Two isoleucines sit side by side in a loop of this target, just after a glycine and just before an aspartate, so greasy side chains and a negative charge lie within a few residues of each other. The target is the 2Fe-2S iron-sulfur cluster binding domain-containing protein from a Chloroflexota bacterium. Domains of this kind hold an iron-sulfur cluster that typically serves in electron transfer.

Target sequence: MPRSFRVQFVKSGKTIDVAENEGILGAGLQAGISLAFDCRKGRCKTCMVRVDGIIDQSDAWLISNEELAEGFALICVGKPRSDLRVHA

In this numbering the pair is I54 and I55, flanked by G53 and D56. The strand residues R50, V51 and D52 lead into the loop.

The binder was a nanobody, a single antibody domain that usually grips its target with three loops, CDR1 to CDR3. Its residues are numbered straight along the chain, not by an antibody scheme.

Starting binder sequence: QVQLQESGGGLVQAGGSLRLSCAASGRTDSLDNMGWFRQAPGKEREFVAAVLSSFDSTYYADSVKGRFTISRDNAKNTVFLQMNSLKPEDTAVYYCAGTTYGLITPRDASFKYWGKGTQVTVSS

Predicted complex (target, then binder):
């Protein structure tokens, strides 16, 4: 019974439901959305995009405080905590 | 720049209620999301609650869910934290915080603007 949130991928124009325990990148790829990734473990910045909303970044090792303050998040390890707009 | 000013703190008995306010002034059109953090003596500052301007949504730390309510008065650029069923563990300095962009994480690093804090003391 995990809670789900609506996640809009702005550049592709698609919106999908993503469970709170589910990774945003993986859910987007399963829905056929073209998204950039490499390591998928938060150890590179290939999946870094601007995000609006509340996103858990506990596993995002490489993202800096400055990048977070500018609205960037790593979606490969990010999990939703609200409805999101992902600029990808 | 944005200035944030908290008010409404004070001394309250356990089980009581307080309502905190945070007024934003300055270039408030650059302010997107607002929230509250708190810091108890000898502890790190921790996330309490946030309200998103782009969505009609709120987010709460587990320790305050069901007891605290965050709300926003868009006409006055003011955010409120209604704190009910207060416990001695809620004793802390409460800080208002704001973001420049639409992202919130439960870490203070995503917040750019900070108030000076207001003391809340809950006695048993």
């Amino acid at each position: 019974m995990p809670r789900s949130f609506r996640v809009q991928f702005v550049k592709s124009g698609k919106t999908i439901d993503v469970a709170e325990n589910e990774g945003i990148l993986g859910a987007g790829l399963q829905a056929g959305i073209s998204l950039a990734f490499d390591c998928r473990k938060g150890r590179c910045k290939t999946c870094m995009v601007r995000v609006d909303g509340i996103i858990d970044q506990s596993d995002a090792w490489l993202i800096s405080n400055e990048e977070l303050a500018e609205g960037f998040a790593l979606i490969c390890v990010g999990k939703p905590r609200s409805d999101l707009r992902v600029h990808a | 720049q944005v200035q944030l000013q908290e008010s409404g703190g004070g001394l309250v008995q356990a089980g009581g209620s307080l309502r905190l306010s945070c007024a934003a002034s300055g270039r408030t059109d650059s302010l997107d999301n607002m929230g509250w953090f708190r810091q108890a003596p000898g502890k790190e500052r921790e996330f309490v609650a946030a309200v998103l301007s782009s969505f009609d949504s709120t987010y709460y730390a587990d320790s305050v869910k069901g007891r605290f309510t965050i709300s926003r008065d868009n006409a006055k650029n003011t955010v409120f934290l209604q704190m009910n069923s207060l416990k001695p563990e809620d004793t802390a300095v409460y800080y208002c915080a704001g973001t420049t962009y639409g992202l919130i994480t439960p870490r203070d690093a995503s917040f750019k603007y900070w108030g000076k804090g207001t003391q809340v003391t809950v006695s048993s």

Every structure and every binding outcome described here was computed; none was measured in a laboratory. Each design was made from the best design so far and compared with it.

## Design 1: S54->D, Y59->L, I104->R

This design changed S54 and Y59 in CDR2 and I104 in CDR3. The predicted effect of the three mutations on target engagement: reduced relative to the best design so far, which was still the starting binder. Neither version gave a reliable placement on the target, so the contacts cannot explain the drop. The mutations added a negative charge, removed an aromatic ring and added a positive charge, and their effects cannot be separated. The starting binder was kept.

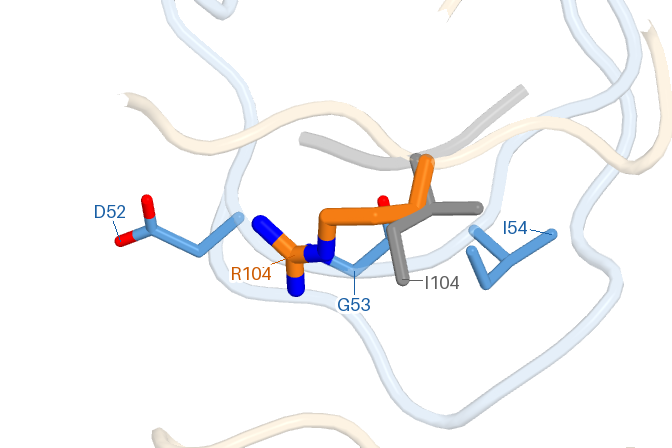
Close-up of I104->R near target residues D52, G53 and I54, with the old side chain in gray, the new one in orange and the target in blue. Dashes in these pictures mark polar contacts in a single prediction; some don't hold up in repeat predictions, and the text doesn't count them.

## Design 2: S54->T, P106->Y, R107->S

One mutation fell in CDR2 and two in CDR3. Introducing them into the binder was predicted to increase its affinity for the target, and the design became the best so far. The starting binder had no dependable pose, but here T54 rested against the target's D52 and Y106 lay against the target's R81. S107 made no lasting contact. A tyrosine ring can sit well against an arginine side chain, which may have helped, but the three mutations were never tested apart.

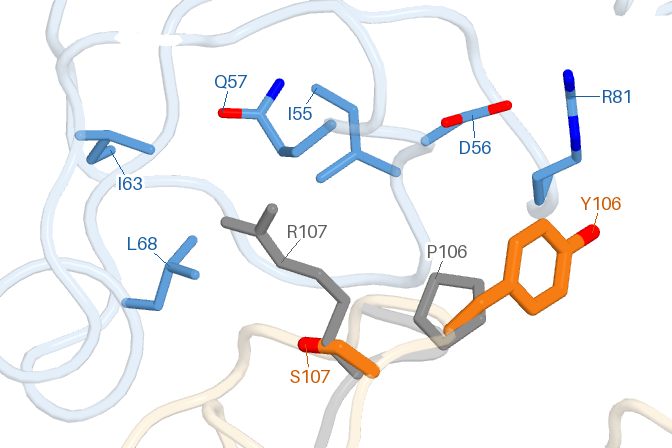
Close-up of P106->Y and R107->S near target residues I55, D56, Q57, I63, L68 and R81.

## Design 3: Y106->E

This design changed only Y106, in CDR3. There is reason to expect that Y106->E makes binding to the target much stronger: the predicted gain was large, and the mutation was carried forward. The contacts do not explain it. The tyrosine had lain against the target's R81, whereas E106 came close to D56, another negative charge, which should be unfavorable if anything.

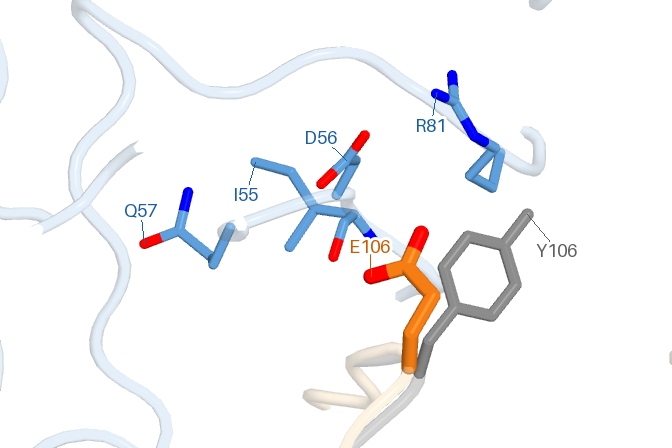
Close-up of Y106->E near target residues I55, D56, Q57 and R81.

## Design 4: L52->S, Y101->G, I104->Y

L52 is in CDR2; Y101 and I104 are in CDR3. The predicted effect of this trio on target engagement: greatly reduced relative to the best design so far, which stayed in place. Before the change, L52 touched the target's G53 and I54, and Y101 covered R50, E70 and G71. I104 lay on I54 while its backbone hydrogen-bonded with the backbones of G53 and I55. Afterward, no reliable pose remained. The loss of two large side chains probably contributed, though the share of each mutation is unknown.

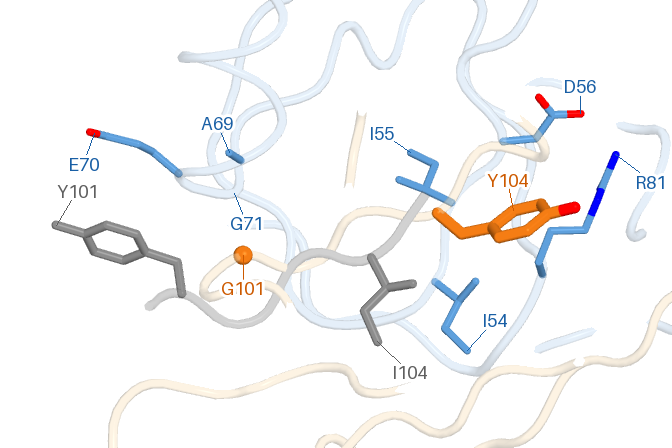
Close-up of Y101->G and I104->Y near target residues I54, I55, D56, A69, E70, G71 and R81.

## Design 5: L103->R

L103 is in the middle of CDR3. Introducing L103->R into the binder was predicted to decrease its affinity for the target sharply, so the mutation was dropped. The leucine had nestled among the target's V51, L68, G71 and A73, a largely nonpolar patch. With arginine, the model no longer found a dependable placement. A likely reason is that a charged side chain is costly to bury against nonpolar neighbors.

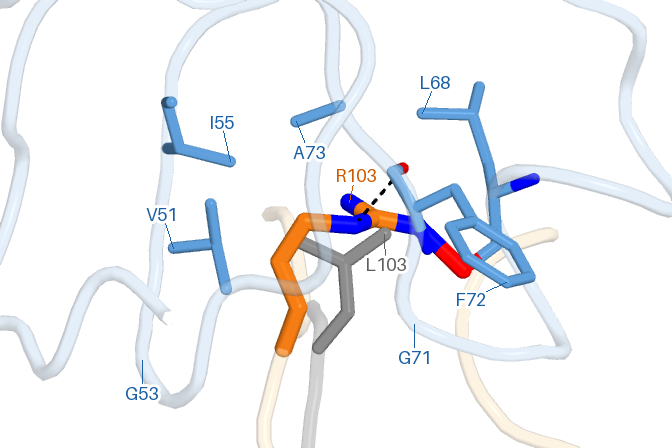
Close-up of L103->R near target residues V51, G53, I55, L68, G71, F72 and A73.

## Design 6: E106->P

This mutation put back the proline that the starting binder had at this CDR3 position. There is reason to expect that E106->P makes binding to the target much weaker, and the best design so far kept its glutamate. The only contact noted for E106 was its uneasy closeness to the target's D56, so losing it should not have hurt. Yet the proline version had no reliable pose. Proline stiffens the backbone, which may have disturbed the loop, but the contacts alone leave the result unexplained.

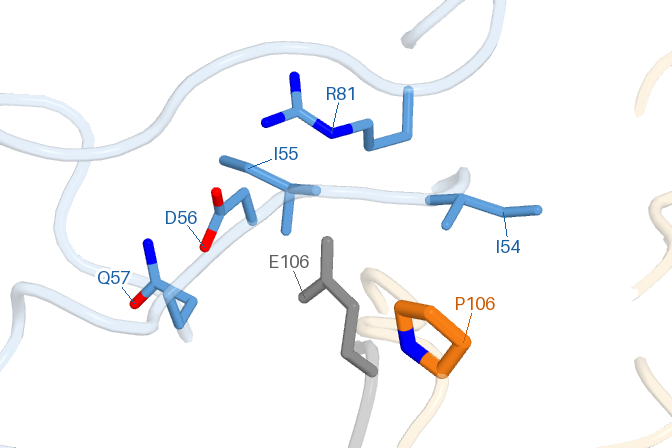
Close-up of E106->P, laid onto the earlier design's pose, near target residues I54, I55, D56, Q57 and R81.

## Design 7: T54->K, Y101->E, A109->Y

Here one CDR2 residue and two CDR3 residues changed. The predicted effect of the set on target engagement: greatly reduced relative to the best design so far, which was retained. This time the pose survived. E101 formed a salt bridge with the target's R50 while still touching E70. Y109 kept A109's contact with N65, lost the one with L68 and gained a backbone hydrogen bond with A69. L103 also reached I55. Against these, K54 came near R85, and two positive charges repel. That may have cost something, but it hardly accounts for so large a drop.

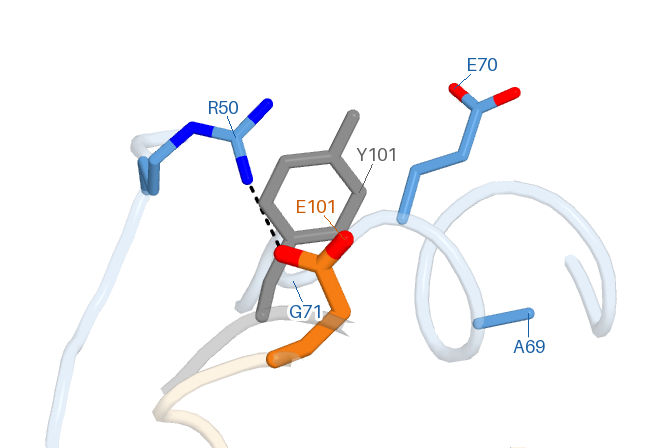
Close-up of Y101->E near target residues R50, A69, E70 and G71.

## Design 8: L103->N

This design returned to L103 in CDR3, this time with a polar but uncharged replacement. Introducing L103->N into the binder was predicted to decrease its affinity for the target greatly, and it was not kept. The leucine's contacts with V51, L68, G71 and A73 on the target gave way to no trustworthy pose. Asparagine is probably too polar to replace leucine in this nonpolar setting.

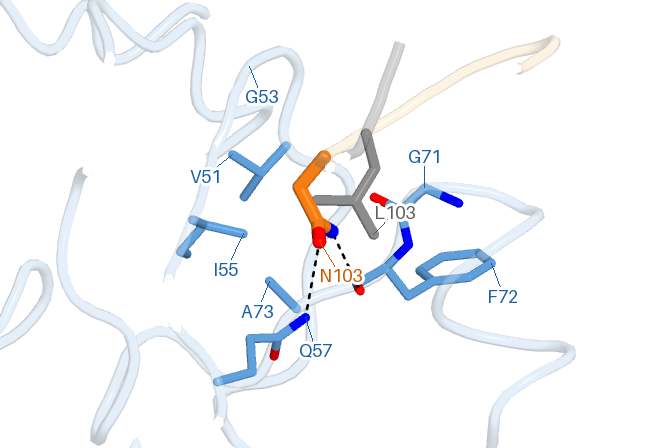
Close-up of L103->N near target residues V51, G53, I55, Q57, G71, F72 and A73.

## Design 9: G102->F, T105->E

Both mutations were in CDR3, on either side of L103 and I104. There is reason to expect that together they make binding to the target much weaker, so the best design so far did not change. G102 had formed a backbone hydrogen bond with the target's G53, and T105 had rested on Q57. Neither contact could be relied on afterward. Glycine has no side chain, so the bulky phenylalanine may not have fitted; the glutamate's part cannot be told apart.

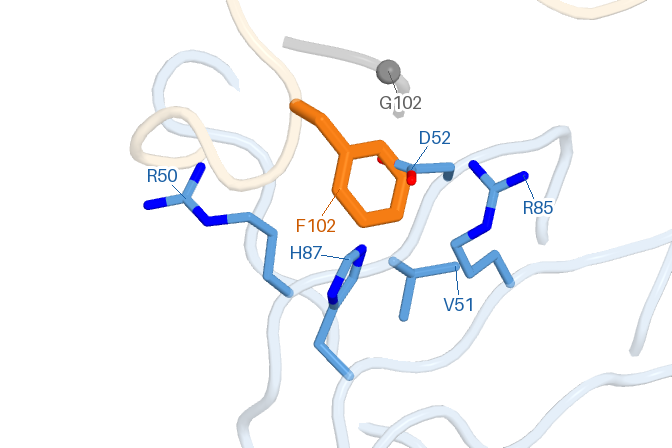
Close-up of G102->F, laid onto the earlier design's pose, near target residues R50, V51, D52, R85 and H87.

## Design 10: Y59->I, Y101->I, I104->V

Y59 is in CDR2, and the other two are in CDR3. The predicted effect of these mutations on target engagement: greatly reduced relative to the best design so far, which was kept. Y59 had touched the target's I54, Y101 had covered R50, E70 and G71, and I104 had combined backbone bonds to G53 and I55 with contact to I54. No dependable pose was left. I104->V is a very mild change, so the loss of two tyrosine rings is the likelier cause, though this design does not prove it.

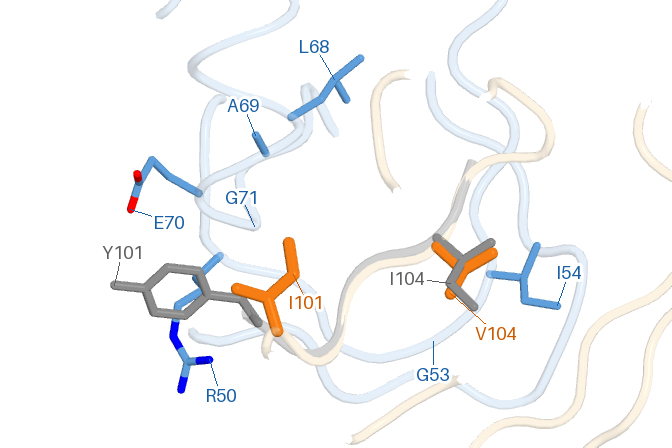
Close-up of Y101->I and I104->V near target residues R50, G53, I54, L68, A69, E70 and G71.

## Design 11: Y101->E, L103->F

Two CDR3 positions changed together. Introducing the pair into the binder was predicted to decrease its affinity for the target greatly, and neither mutation was carried forward. Y101 had spread over the target's R50, E70 and G71, while L103 had sat against V51, L68, G71 and A73. Both sets of contacts lost their reliable pose. Phenylalanine is nonpolar like leucine but larger, so size may matter here; this pair cannot show which mutation did the harm.

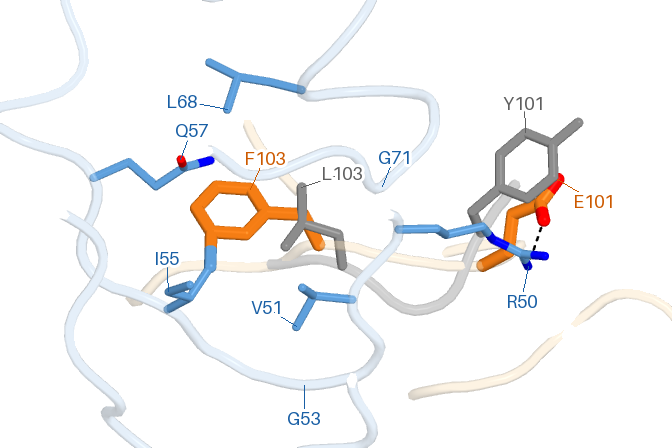
Close-up of Y101->E and L103->F near target residues R50, V51, G53, I55, Q57, L68 and G71.

## Design 12: L103->F

This design tested the phenylalanine on its own. There is reason to expect that L103->F makes binding to the target much weaker, and the leucine stayed. The same contacts with V51, L68, G71 and A73 were replaced by an unreliable pose. The mutation was therefore enough by itself for a large predicted loss. Since phenylalanine is also nonpolar, its extra bulk is the likely problem.

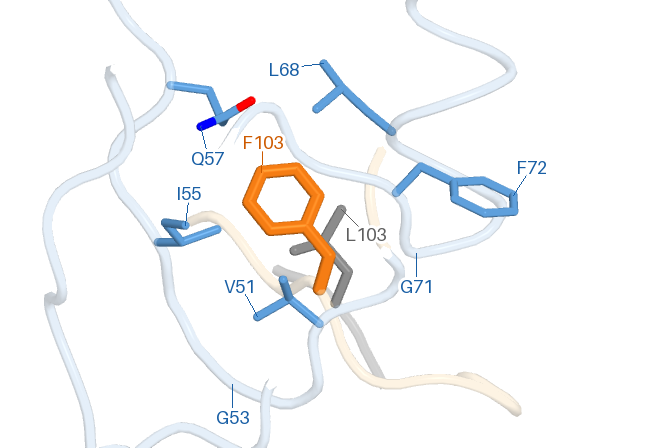
Close-up of L103->F near target residues V51, G53, I55, Q57, L68, G71 and F72.

## Design 13: I104->N

Only I104, in CDR3, was changed. The predicted effect of I104->N on target engagement: greatly reduced relative to the best design so far, which was kept. The isoleucine's side chain had lain on the target's I54, and its backbone had bonded with G53 and I55. No reliable pose remained with asparagine. A polar side chain is a poor partner for I54, which probably explains at least part of the loss.

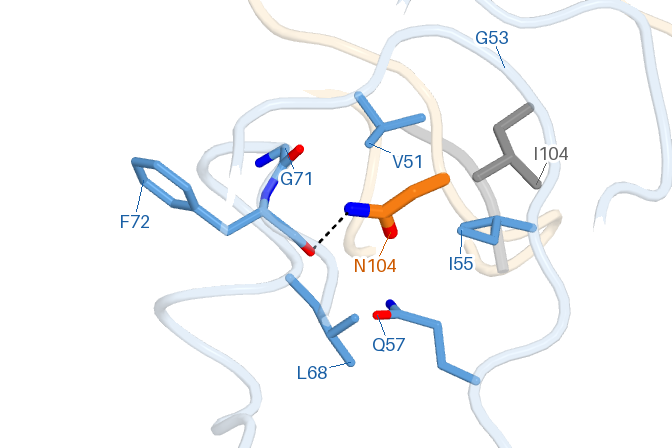
Close-up of I104->N near target residues V51, G53, I55, Q57, L68, G71 and F72.

## Design 14: I104->V, S110->V

Both mutations were in CDR3. Introducing them into the binder was predicted to increase its affinity for the target, and both were carried forward. V104 kept everything I104 had: the backbone bonds with G53 and I55 and the contact with I54. S110 had only grazed the target's L68 and A69, whereas V110 settled firmly against L68. In CDR2, F55 lost contacts with L84 and R85. The new nonpolar contact at L68 may account for the gain, though the two mutations were not separated.

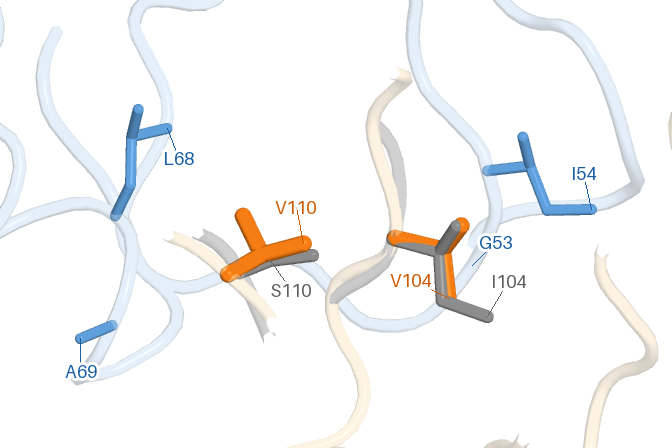
Close-up of I104->V and S110->V near target residues G53, I54, L68 and A69.

## Design 15: T58->N, L103->Y

T58 is in CDR2 and L103 in CDR3. There is reason to expect that this pair makes binding to the target much weaker, and the best design so far stood. T58 had made only light contact with the target's I54. L103 had touched V51, L68 and G71 and had a backbone hydrogen bond with V51. The new version had no dependable pose. Tyrosine is bulkier and more polar than leucine, a plausible cause, but T58->N cannot be cleared.

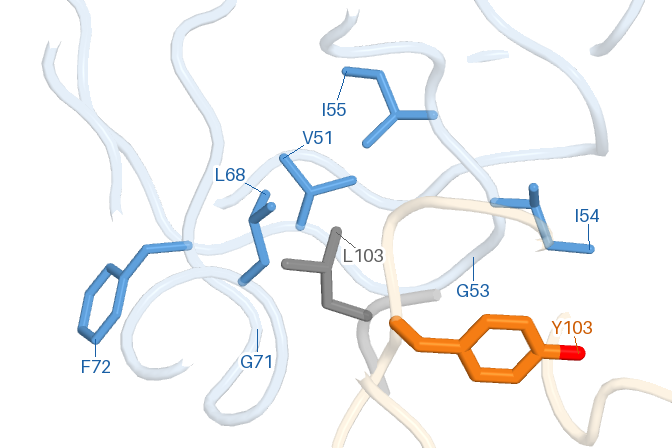
Close-up of L103->Y near target residues V51, G53, I54, I55, L68, G71 and F72.

## Design 16: L52->A, L103->M, T105->V

One CDR2 mutation was combined with two in CDR3. The predicted effect on target engagement: greatly reduced relative to the best design so far, so none was carried forward. Yet many contacts grew. M103 touched V51, I55, L68, G71, F72 and A73, V105 touched I55 and Q57, and T54 and F55 gained contacts with D52, D83 and L84. On the other side, A52 kept I54 but lost G53, A109 lost L68, and the backbone bond between residue 103 and V51 disappeared. That lost bond may have mattered, but the contacts do not account for the size of the fall.

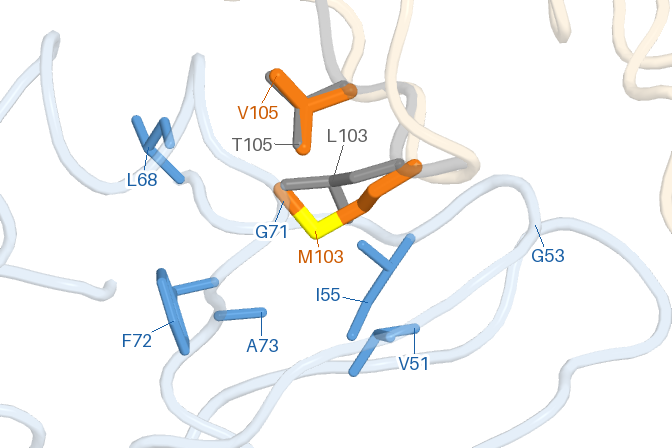
Close-up of L103->M and T105->V near target residues V51, G53, I55, L68, G71, F72 and A73.

## Design 17: S57->T, V104->N, V110->F

S57 is in CDR2; the two valines are in CDR3. Introducing these mutations into the binder was predicted to decrease its affinity for the target greatly, and the valines stayed. S57 had only brushed the target's S82. V104 had held G53 and I55 through its backbone and I54 through its side chain, and V110 had sat on L68. No trustworthy pose remained. Polar asparagine beside I54 is a likely culprit, as it was in Design 13, but V110->F may also have done harm.

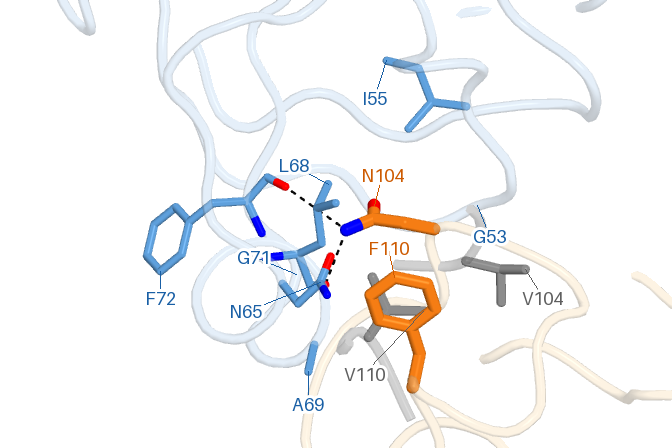
Close-up of V104->N and V110->F near target residues G53, I55, N65, L68, A69, G71 and F72.

## Design 18: T58->I, Y101->Q, L103->R

This design changed T58 in CDR2 and Y101 and L103 in CDR3. There is reason to expect that the three together make binding to the target much weaker, and the best design so far was unchanged. Y101's contacts with R50, E70 and G71, and L103's contacts and backbone bond at V51, no longer had a reliable pose. L103->R had been enough for a large predicted loss in Design 5, so its charge probably weighed heavily here too. The other two remain unresolved.

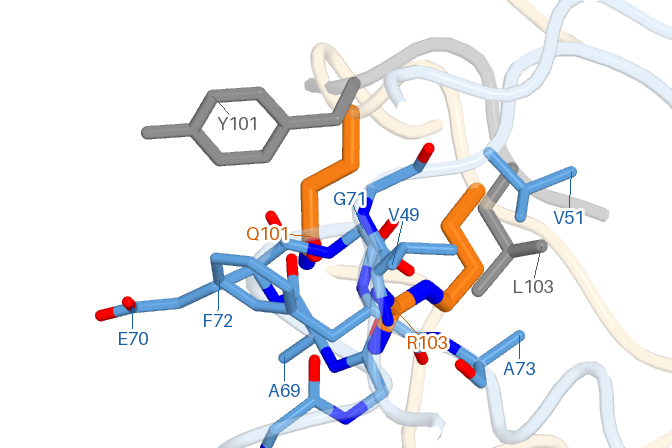
Close-up of Y101->Q and L103->R, laid onto the earlier design's pose, near target residues V49, R50, V51, E67, L68, A69, E70, G71, F72 and A73.

## Design 19: L52->A

This design trimmed L52, in CDR2, on its own. The predicted effect of L52->A on target engagement: improved relative to the best design so far, and it took that place. A52 kept the contact with the target's I54 but gave up G53. Nearby, T54 now rested on D52 and F55 reached D83, while A109 in CDR3 let go of L68. The smaller side chain may have let its CDR2 neighbors sit closer. The result also suggests that the loss in Design 16 came from L103->M, T105->V or the combination, not from L52->A alone.

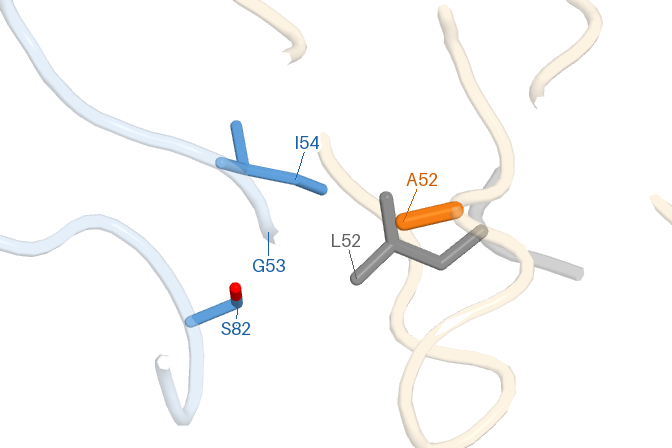
Close-up of L52->A near target residues G53, I54 and S82.

## What this target wants from a binder

Design 19 was the best overall, with a predicted gain over the starting binder that was large. It carries L52->A, S54->T, P106->E, R107->S, I104->V and S110->V.

Final binder sequence: QVQLQESGGGLVQAGGSLRLSCAASGRTDSLDNMGWFRQAPGKEREFVAAVASTFDSTYYADSVKGRFTISRDNAKNTVFLQMNSLKPEDTAVYYCAGTTYGLVTESDAVFKYWGKGTQVTVSS

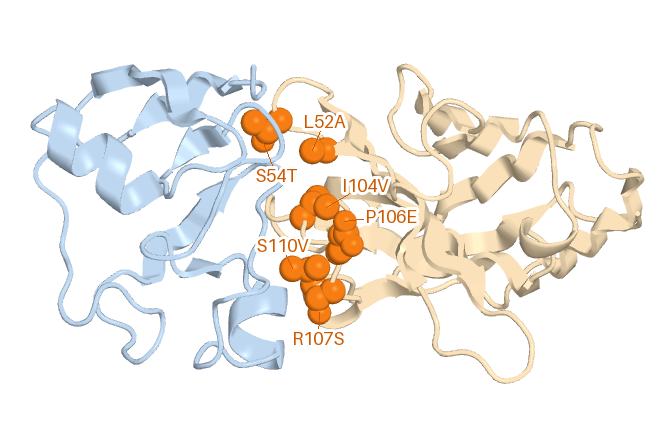
The whole final complex, with the target in pale blue, the binder in pale orange and the side chains that differ from the start shown as orange spheres.

The predictions favor a CDR3 that runs along the target's V51, G53 and I55, held by backbone hydrogen bonds from L103, V104 and G102. Position 103 is the most demanding. It wants leucine: arginine, asparagine and phenylalanine each brought a large predicted loss alone, and tyrosine and methionine did so in company. Charge, polarity and extra bulk are all best avoided there.

Position 104 wants a compact nonpolar side chain against I54. Valine served well alongside S110->V, and asparagine failed alone. Position 110 seems to suit valine, which meets L68, though its benefit was never isolated.

Y101 is worth keeping for its broad contact with R50, E70 and G71. Every replacement tried there accompanied a large predicted loss, but always with other mutations. The same caution covers G102, where a large side chain is a risk, and T105.

In CDR2, a small alanine at position 52 is favored on its own evidence. Threonine at 54 sits well by D52, while lysine there came close to R85 and is better avoided. Y59, beside I54 and R81, also looks worth keeping. At position 106, glutamate was clearly favored over both tyrosine and proline, but its nearness to D56 leaves the reason open, so it is better treated as an observation than as a rule about charge.